The target is a bacterial type II toxin-antitoxin system toxin of the RelE/ParE family.

Target sequence: MIKSFRDQETQKVFSRQRSRKLPPDIQQVAYRKLRMLSNAQTLADLRIPPANRLEKLAGDRAGQYSIRINDQWRICFEWHDGGAYKVEIVDYH

Starting antibody Fv, numbered sequentially along each chain: VH: QVQLVQSGAEVKKPGASVKVSCKASGYTEEEYDIHWVRQAPGQGLEWMGETLFLYDDNTYNEKFKGKATMTRDTSTSTAYMELSSLRSEDTAVYYCTIMGFFDPHSSYWGQGTLVTVSS VL: DIVMTQTPLSLSVTPGQPASISCRSSQSLHLSGTNDSIEWYLQKPGQSPKLLIYKVSNRASGVPDRFSGSGSGTGFTLKISRVEAEDVGVYYCFQSRGPPATFGGGTKLEIK

Predicted structure:
Amino acid sequence: MIKSFRDQETQKVFSRQRSRKLPPDIQQVAYRKLRMLSNAQTLADLRIPPANRLEKLAGDRAGQYSIRINDQWRICFEWHDGGAYKVEIVDYH
Amino acid sequence: QVQLVQSGAEVKKPGASVKVSCKASGYTEEEYDIHWVRQAPGQGLEWMGETLFLYDDNTYNEKFKGKATMTRDTSTSTAYMELSSLRSEDTAVYYCTIMGFFDPHSSYWGQGTLVTVSS
Amino acid sequence: DIVMTQTPLSLSVTPGQPASISCRSSQSLHLSGTNDSIEWYLQKPGQSPKLLIYKVSNRASGVPDRFSGSGSGTGFTLKISRVEAEDVGVYYCFQSRGPPATFGGGTKLEIK
């Protein structure tokens, strides 16, 4: 279950509201990934499909995980107690 | 001017396969979420699965895993659903649809493809 | 799977009278406080389904204002303030919260 969002644009996409700030071509894919995140019971659930490429992040984002939207964009989040926190769509050049 | 045009009706014997096509034209979004829905004679609508067309990411209703295979061809903007090992219970109209996502931009349905399975 | 239960199974309505169709989900469709992923479709005789209502209460393009949707959580209602002959068909609610997405069983609306 998603417990909190880091930014308004990610929350808009999860609410099926178009974001003017995010690329239009990623928003439907991002929504599908956010739905997977919301329905996940354990972190391991997010390994399916493999294209998610679930990753534990390091450095500036230590304590976070990501799943991929595409080669550039990701959803980053903190995971604890069966929930996702500070969920954010991130440009990962 | 968005249109989803499906292949024509099919009559098949039990044990055969069928491949239903769904060609999208006029759609301007870069990504399509194409759904497949069936309707057996006199019955309601049943969701079979969906394809993120550009990403080729499929989600199946577990009821239809092993029965249905969804594929697509980006060069022709065509989605496909193949049904294998056909049985009489598979007789239905099969619809493809792009279901509206943001602010009802896009809820477009194909005309349906009747697949009849008879001995 | 989220089961969508529609009531009634059929309606026979005199033109000009109101109609109300209920849909109940086996699980809450509420996600993070803001998004109930429910839609209403009408399938007229011999036609493909057509979207009427999305996100509980928003009318799709070209849908008359006599159609309205309401509800939250597990209970949702489609209302037609004054039924017209063109409204005949089968109405379906649809949820897309979880895989699988599921339709309600349908409600047939007829003119008396």
């Amino acid at each position: 279950m998603i417990k909190s969002f880091r930014d308004q644009e990610t929350q808009k996409v999860f609410s099926r509201q178009r974001s003017r700030k995010l690329p239009p071509d990623i928003q439907q894919v991002a929504y599908r990934k956010l739905r997977m995140l919301s329905n996940a019971q354990t972190l391991a659930d997010l390994r399916i499909p493999p294209a998610n490429r679930l990753e534990k992040l390091a450095g500036d984002r230590a304590g976070q995980y990501s799943i991929r939207i595409n080669d550039q964009w990701r959803i980053c989040f903190e995971w604890h107690d069966g929930g996702a926190y500070k969920v954010e769509i991130v440009d990962y050049h | 001017q968005v249109q989803l045009v499906q292949s024509g009706a099919e009559v098949k014997k039990p044990g055969a396969s069928v491949k239903v096509s769904c060609k999208a034209s006029g759609y301007t979004e870069e990504e399509y979420d194409i759904h497949w829905v069936r309707q057996a004679p006199g019955q309601g609508l049943e969701w079979m699965g969906e394809t993120l067309f550009l990403y080729d990411d499929n989600t199946y209703n577990e009821k239809f895993k092993g029965k249905a295979t969804m594929t697509r061809d980006t060069s022709t903007s065509t989605a496909y659903m193949e049904l294998s090992s056909l049985r009489s219970e598979d007789t239905a109209v099969y619809y493809c649809t792009i279901m509206g996502f943001f602010d009802p931009h896009s809820s477009y349905w194909g005309q349906g493809t009747l697949v009849t399975v008879s001995s | 799977d989220i089961v969508m239960t529609q009531t009634p199974l059929s309606l026979s309505v005199t033109p000009g009278q109101p109609a109300s169709i209920s849909c109940r989900s086996s699980q809450s469709l509420h996600l993070s406080g803001t998004n109930d992923s429910i839609e209403w479709y009408l399938q007229k005789p011999g036609q493909s389904p057509k979207l009427l209502i999305y996100k509980v209460s928003n009318r799709a393009s070209g849908v008359p204002d006599r159609f309205s949707g309401s509800g939250s959580g597990t209970g949702f209602t489609l209302k037609i303030s004054r039924v017209e002959a063109e409204d005949v068909g089968v109405y379906y609610c649809f949820q897309s919260r979880g895989p699988p997405a599921t339709f309600g069983g349908g409600t047939k609306l007829e003119i008396k």

All structures and effects on binding are computed by structure prediction and have not been measured.

VL Leu31 lies against target Phe14 and Arg35. What happens on changing leucine 31 to glutamine?

Prediction: The variant is a better predicted binder and becomes the parent sequence. Glutamine gives up Arg35 but keeps Phe14 and hydrogen-bonds to target Ser38, so a polar tip probably suits this spot.

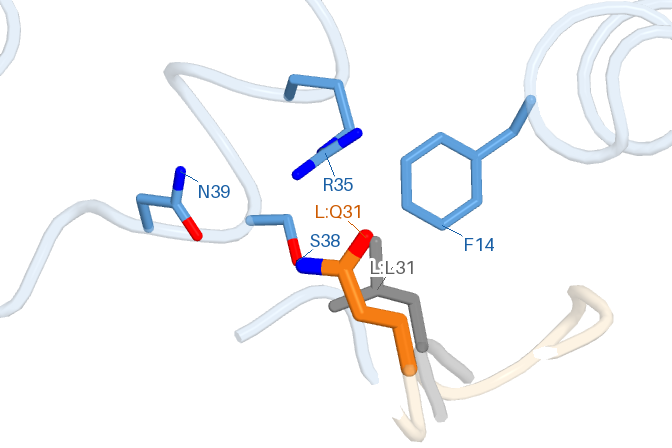
VL leucine 31 to glutamine near target Phe14, Arg35 and Ser38, with the old side chain gray, the new one orange and target residues blue. Only one of the repeated predictions is pictured each time, with dashes for its possible hydrogen bonds; the description keeps to bonds found in a majority of the models.

VH Phe102 covers target Arg16, Gln17, Arg18, Gln27 and Gln28, while the VL Ser96 backbone hydrogen-bonds to target Arg35. How do VH phenylalanine 102 to histidine and VL serine 96 to glycine fare?

Prediction: The pair ranks far worse, with no reliable placement on the target. A smaller, more polar ring may cover that patch poorly, or glycine may loosen CDR-L3.

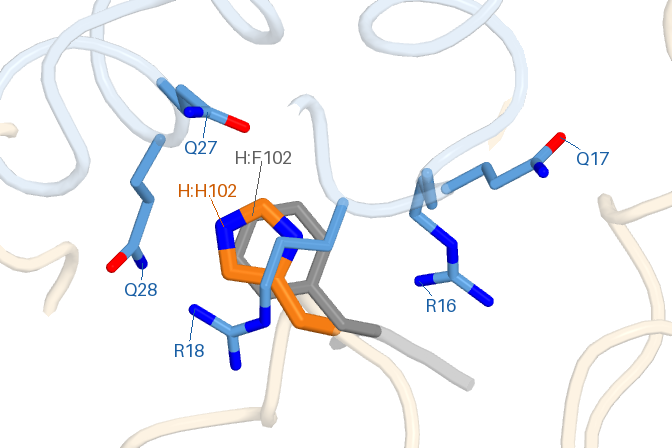
VH phenylalanine 102 to histidine, with target Arg16, Gln17, Arg18 and Gln27.

VH Asp57 holds target Arg32 by a salt bridge and a backbone hydrogen bond; VL Ser32 grazes target Ile2 and Phe14. What about VH aspartate 57 to arginine with VL serine 32 to asparagine?

Prediction: This is a far poorer predicted binder, and its docking is uncertain. Charge repulsion from Arg32 is a likely cause, though neither edit is isolated.

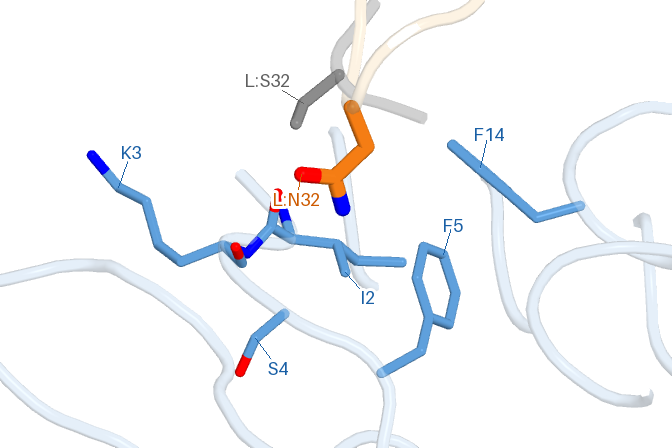
VL serine 32 to asparagine, with target Ile2, Lys3 and Phe14.

VH Thr59 brushes target Arg32, and VH His105 has no lasting contact. What follows from threonine 59 to phenylalanine and histidine 105 to aspartate?

Prediction: The variant ranks worse. Phenylalanine only skims target Met36 and aspartate finds no partner, leaving the decline largely unexplained.

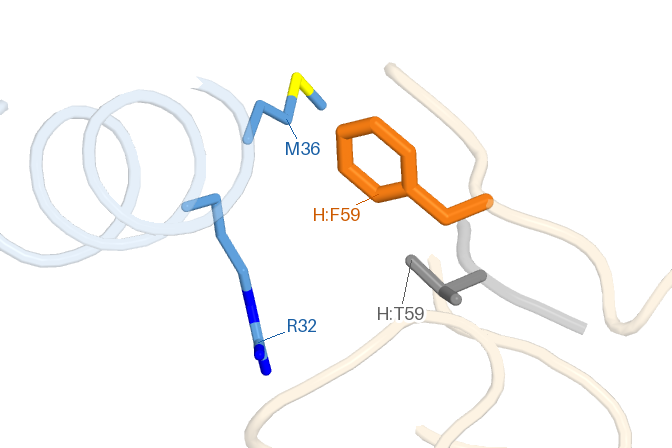
VH threonine 59 to phenylalanine, with target Arg32 and Met36.

VH Asp33 forms a salt bridge with target Arg32, and the VL Gly33 backbone hydrogen-bonds to target Ser15. How do VH aspartate 33 to tyrosine and VL glycine 33 to aspartate compare with the parent sequence?

Prediction: They rank far worse and yield no dependable complex. Tyrosine removes a countercharge for Arg32, and replacing glycine may strain CDR-L1.

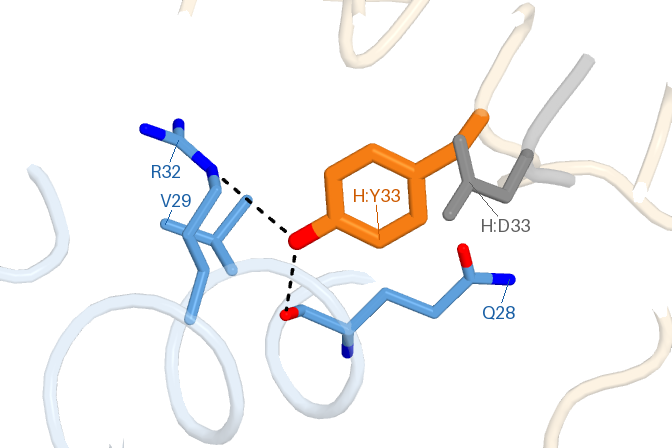
VH aspartate 33 to tyrosine, with target Gln28, Val29 and Arg32.

VH Tyr32 lightly touches target Gln28, as VH Thr59 does target Arg32. What is the effect of tyrosine 32 to glutamine with threonine 59 to valine?

Prediction: The result is a poorer predicted binder, although glutamine hydrogen-bonds to the target's Asp25 backbone and valine rests on Arg32. These contacts do not explain the loss. Both replacements of Thr59 lack its hydroxyl, which may matter, but each comes with another edit.

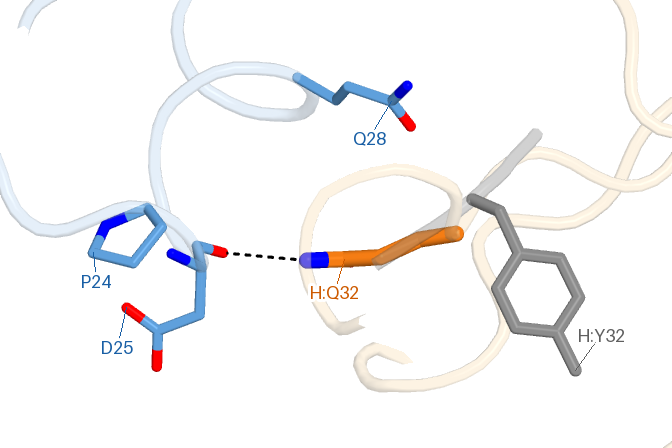
VH tyrosine 32 to glutamine, with target Pro24, Asp25 and Gln28.

VL Ser37 and VL Gly98 just reach target Tyr31 and Arg35, respectively. What do serine 37 to phenylalanine and glycine 98 to tyrosine do?

Prediction: The variant ranks far better and is the new parent sequence. Phenylalanine sits against target Ser15, Arg16 and Tyr31, while tyrosine grazes target Met1 and Asn39. Target Arg16 trades a salt bridge with VL Glu39 for a hydrogen bond with VL Ser96, and VL Pro99 now meets target Arg35. The phenyl ring plausibly fills space that serine leaves open, but the two edits share the credit.

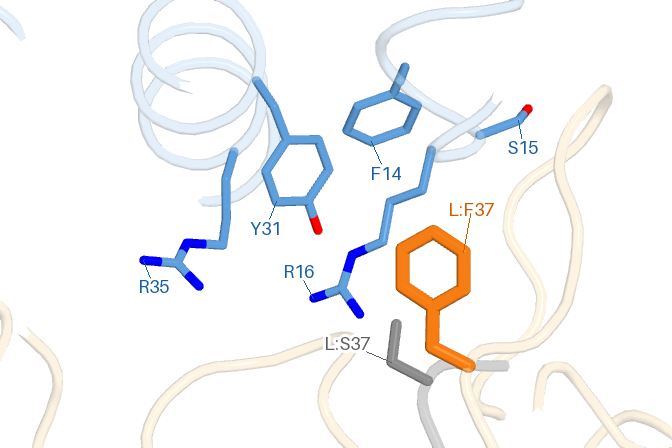
VL serine 37 to phenylalanine, with target Ser15, Arg16 and Tyr31.

VH Asp33 pairs with target Arg32, VH Phe102 covers the patch around target Gln17, and VL Phe37 lies on target Ser15, Arg16 and Tyr31. What comes of VH aspartate 33 to proline, VH phenylalanine 102 to glutamine and VL phenylalanine 37 to tryptophan?

Prediction: The combination ranks far worse, with no trustworthy binding arrangement. The lost charge, the lost ring or crowding by tryptophan could each be responsible.

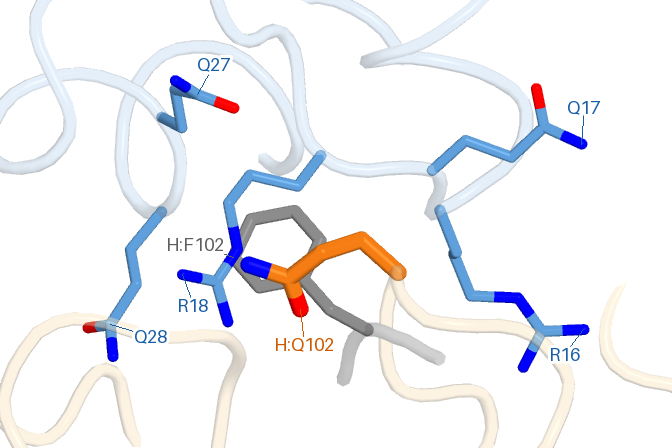
VH phenylalanine 102 to glutamine, with target Arg16, Gln17, Arg18 and Gln27.

VH Leu52 nestles against target Gln28, Val29 and Arg32; VL Glu39 brushes target Arg16; VL Arg97 leans on target Phe14. What about VH leucine 52 to phenylalanine, VL glutamate 39 to leucine and VL arginine 97 to glutamine?

Prediction: This variant is a much poorer predicted binder and cannot be placed with confidence. Phenylalanine may be too bulky against the target's helix, and leucine removes an acid near Arg16.

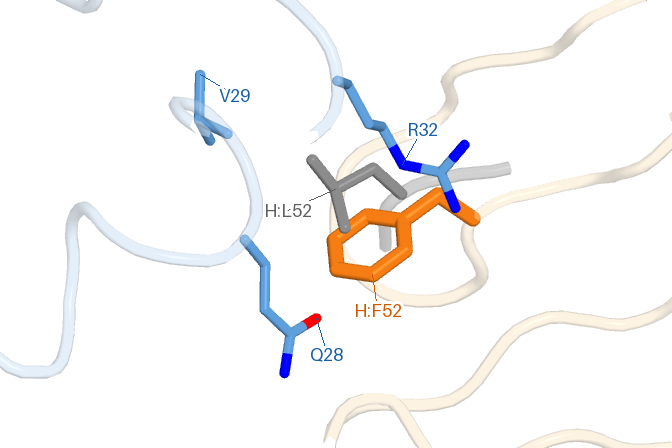
VH leucine 52 to phenylalanine, with target Gln28, Val29 and Arg32.

VH Glu50 forms salt bridges with target Arg32 and Arg35, and VL Gln31 contacts target Phe14 and Ser38. How do VH glutamate 50 to methionine and VL glutamine 31 to valine fare?

Prediction: They rank far worse, and the docking is unresolved. Neither new side chain can supply the old polar interactions, which probably accounts for the drop.

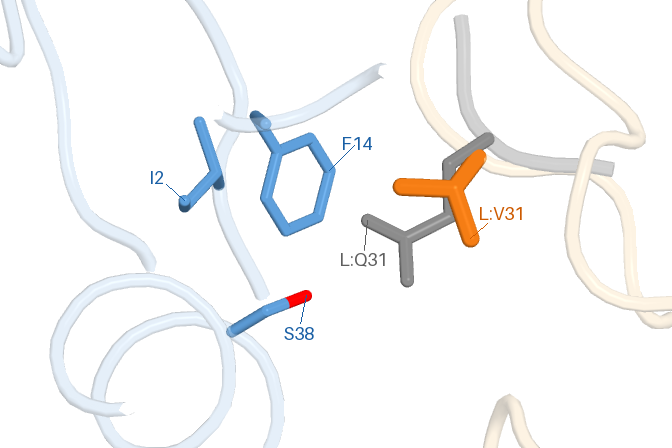
VL glutamine 31 to valine, with target Ile2, Phe14 and Ser38.

VL Ser32 now skims target Phe5. What does serine 32 to glycine do?

Prediction: The ranking is about unchanged, so the parent sequence stays. Glycine has no steady contact; VL Gln31 gains target Met1, and VL Gly33 loses a hydrogen bond to target Gln11. The serine side chain seems to contribute little.

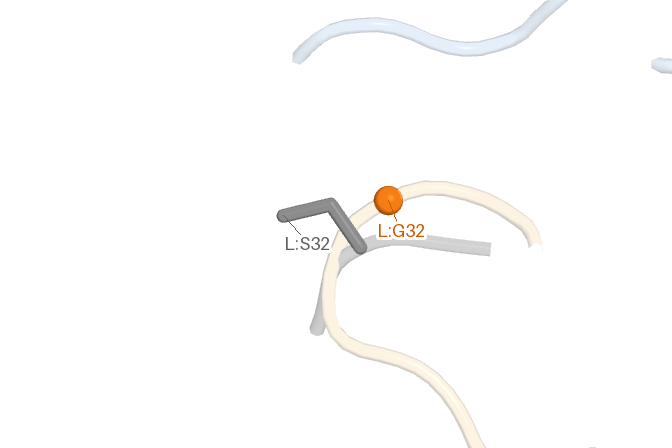
VL serine 32 to glycine, with no target residue close enough to draw.

VH Asp33 pairs with target Arg32, VH Pro104 has no stable contact, and VL Pro99 rests on target Arg35. What happens with VH aspartate 33 to glutamate, VH proline 104 to leucine and VL proline 99 to valine?

Prediction: This is a far better predicted binder, and all three edits enter the parent sequence. Glutamate bridges both Arg32 and target Arg16, and leucine also lies against Arg16. Valine keeps Arg35 and adds a backbone hydrogen bond to target Asn39. Nearby, VH Glu31 takes over target Arg18 from VH Glu29, and VH Tyr55 gains target Asp25 and Gln28. Glutamate's longer reach and the removal of proline's backbone constraints may both help, though no edit is tested alone.

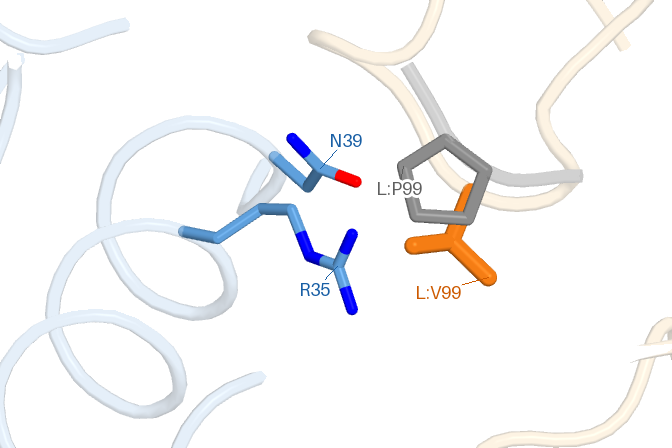
VL proline 99 to valine, with target Arg35 and Asn39.

In this parent sequence, VL Ser32 lies against target Lys3 and hydrogen-bonds to its backbone. What does serine 32 to glycine do here?

Prediction: It ranks about the same. Glycine makes a backbone-to-backbone hydrogen bond with target Ile2, and VL Gln31 engages target Ser38, perhaps offsetting the loss of Lys3 and of VL Gly33's bond to target Gln11.

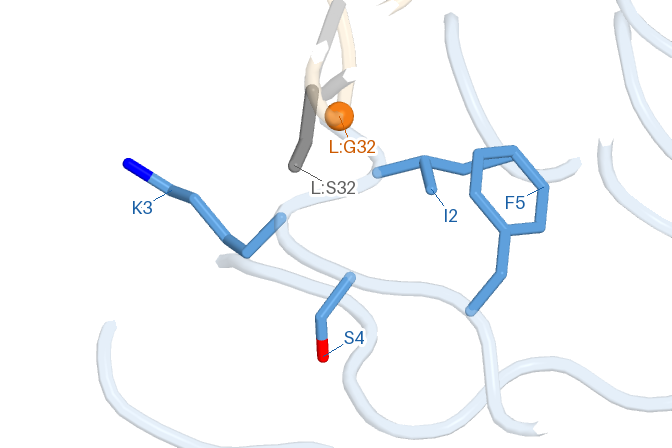
VL serine 32 to glycine, with target Ile2, Lys3 and Phe5.

VH Glu30 has no steady partner, VL Ser32 touches target Lys3, and VL Thr34 lies on target Phe5 and Phe14. What about VH glutamate 30 to threonine, VL serine 32 to glycine and VL threonine 34 to valine?

Prediction: The variant is level with the parent sequence. The new threonine makes no lasting contact, glycine's backbone bonds to target Ile2 and Gln11, and valine grazes target Gln11 and Ser15. CDR-L1 appears able to exchange contacts at little cost.

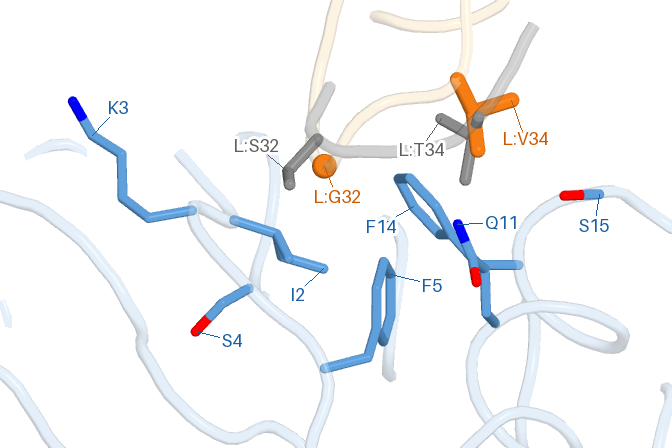
VL serine 32 to glycine and threonine 34 to valine, with target Ile2, Phe5, Gln11 and Ser15.

VH Asp57 pairs with target Arg32, VH Asp103 has no stable contact, and VL Thr34 touches target Phe5 and Phe14. What follows from VH aspartate 57 to leucine, VH aspartate 103 to glutamate and VL threonine 34 to valine?

Prediction: The variant ranks far worse. Glutamate takes the salt bridge with target Arg18 from VH Glu31, and valine adds target Gln11 and Ser15. Leucine keeps the backbone bond to Arg32 and lies against it, but cannot balance its charge, the likeliest cause of the drop.

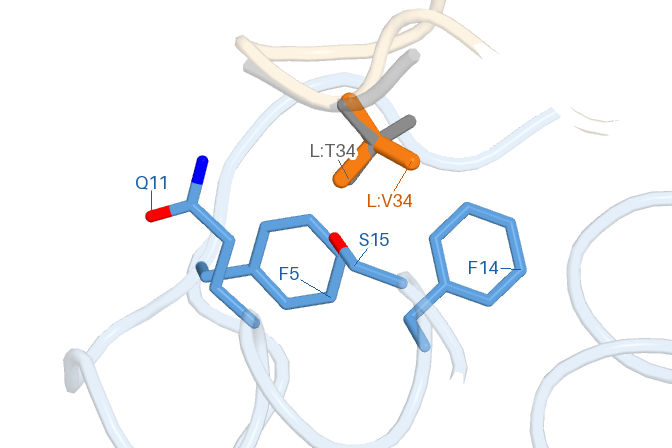
VL threonine 34 to valine, with target Phe5, Gln11, Phe14 and Ser15.

With VL Ser32 on target Lys3 and VL Thr34 on target Phe5 and Phe14, how do serine 32 to glycine and threonine 34 to valine fare by themselves?

Prediction: The ranking hardly moves. Glycine again bonds to target Ile2 and Gln11, and valine sits on target Gln11, Phe14 and Ser15. Being close to threonine in shape, valine probably disturbs little.

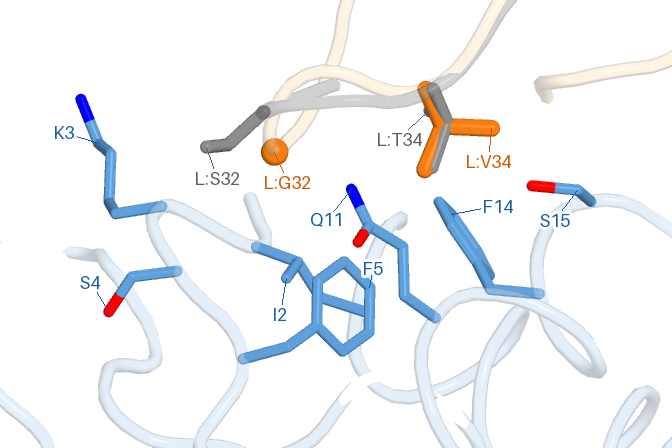
VL serine 32 to glycine and threonine 34 to valine, with target Ile2, Gln11, Phe14 and Ser15.

VH Asp57 has its salt bridge and backbone hydrogen bond to target Arg32. What does aspartate 57 to leucine do alone?

Prediction: It gives a far poorer predicted binder. Leucine settles against target Val29 and loses both bonds. This edit is enough for a large drop, and the failure of both leucine and arginine variants suggests that the position needs negative charge.

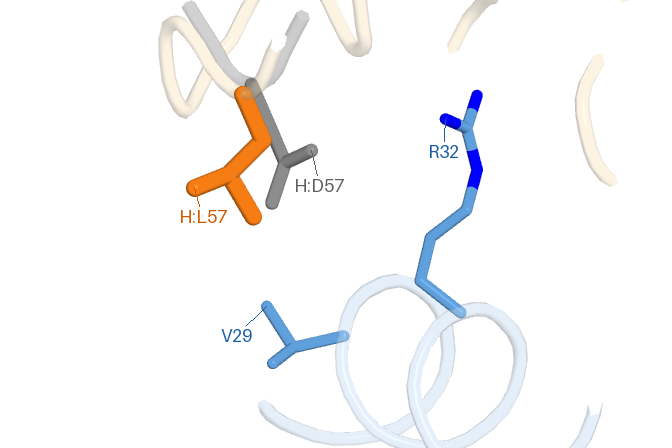
VH aspartate 57 to leucine, with target Val29 and Arg32.

The best design carries VH Glu33 and Leu104 with VL Gln31, Phe37, Tyr98 and Val99. It ranks far better than the start, and its modelled interface is confident.

Final sequence: VH: QVQLVQSGAEVKKPGASVKVSCKASGYTEEEYEIHWVRQAPGQGLEWMGETLFLYDDNTYNEKFKGKATMTRDTSTSTAYMELSSLRSEDTAVYYCTIMGFFDLHSSYWGQGTLVTVSS VL: DIVMTQTPLSLSVTPGQPASISCRSSQSLHQSGTNDFIEWYLQKPGQSPKLLIYKVSNRASGVPDRFSGSGSGTGFTLKISRVEAEDVGVYYCFQSRYVPATFGGGTKLEIK

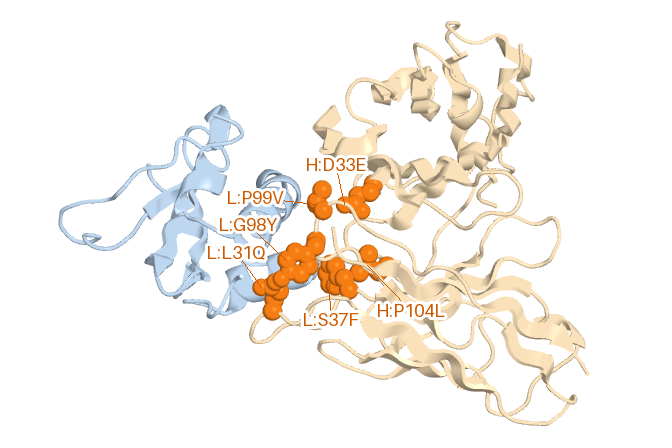
The whole final complex, with the target pale blue, the binder pale orange and side chains that differ from the start as orange spheres.

The predictions favor acids around the target's arginines. VH Glu33, Glu50 and Asp57 all meet target Arg32, with the two glutamates also reaching target Arg16 and Arg35, respectively. They also favor hydrophobic cover around target Arg16 and Tyr31 from VH Phe101, Phe102 and Leu104 and VL Phe37. Glutamine suits VL 31, and VL Tyr98 and Val99 meet target Asn39, while VL 32 and 34 tolerate glycine and valine.

The clearest thing to avoid is losing the acid at VH 57. On evidence from combined edits only, the predictions also disfavor uncharged residues at VH 33 and 50, polar ones at VH 102, nonpolar ones at VH 59, and extra bulk at VH 52 or beyond phenylalanine at VL 37.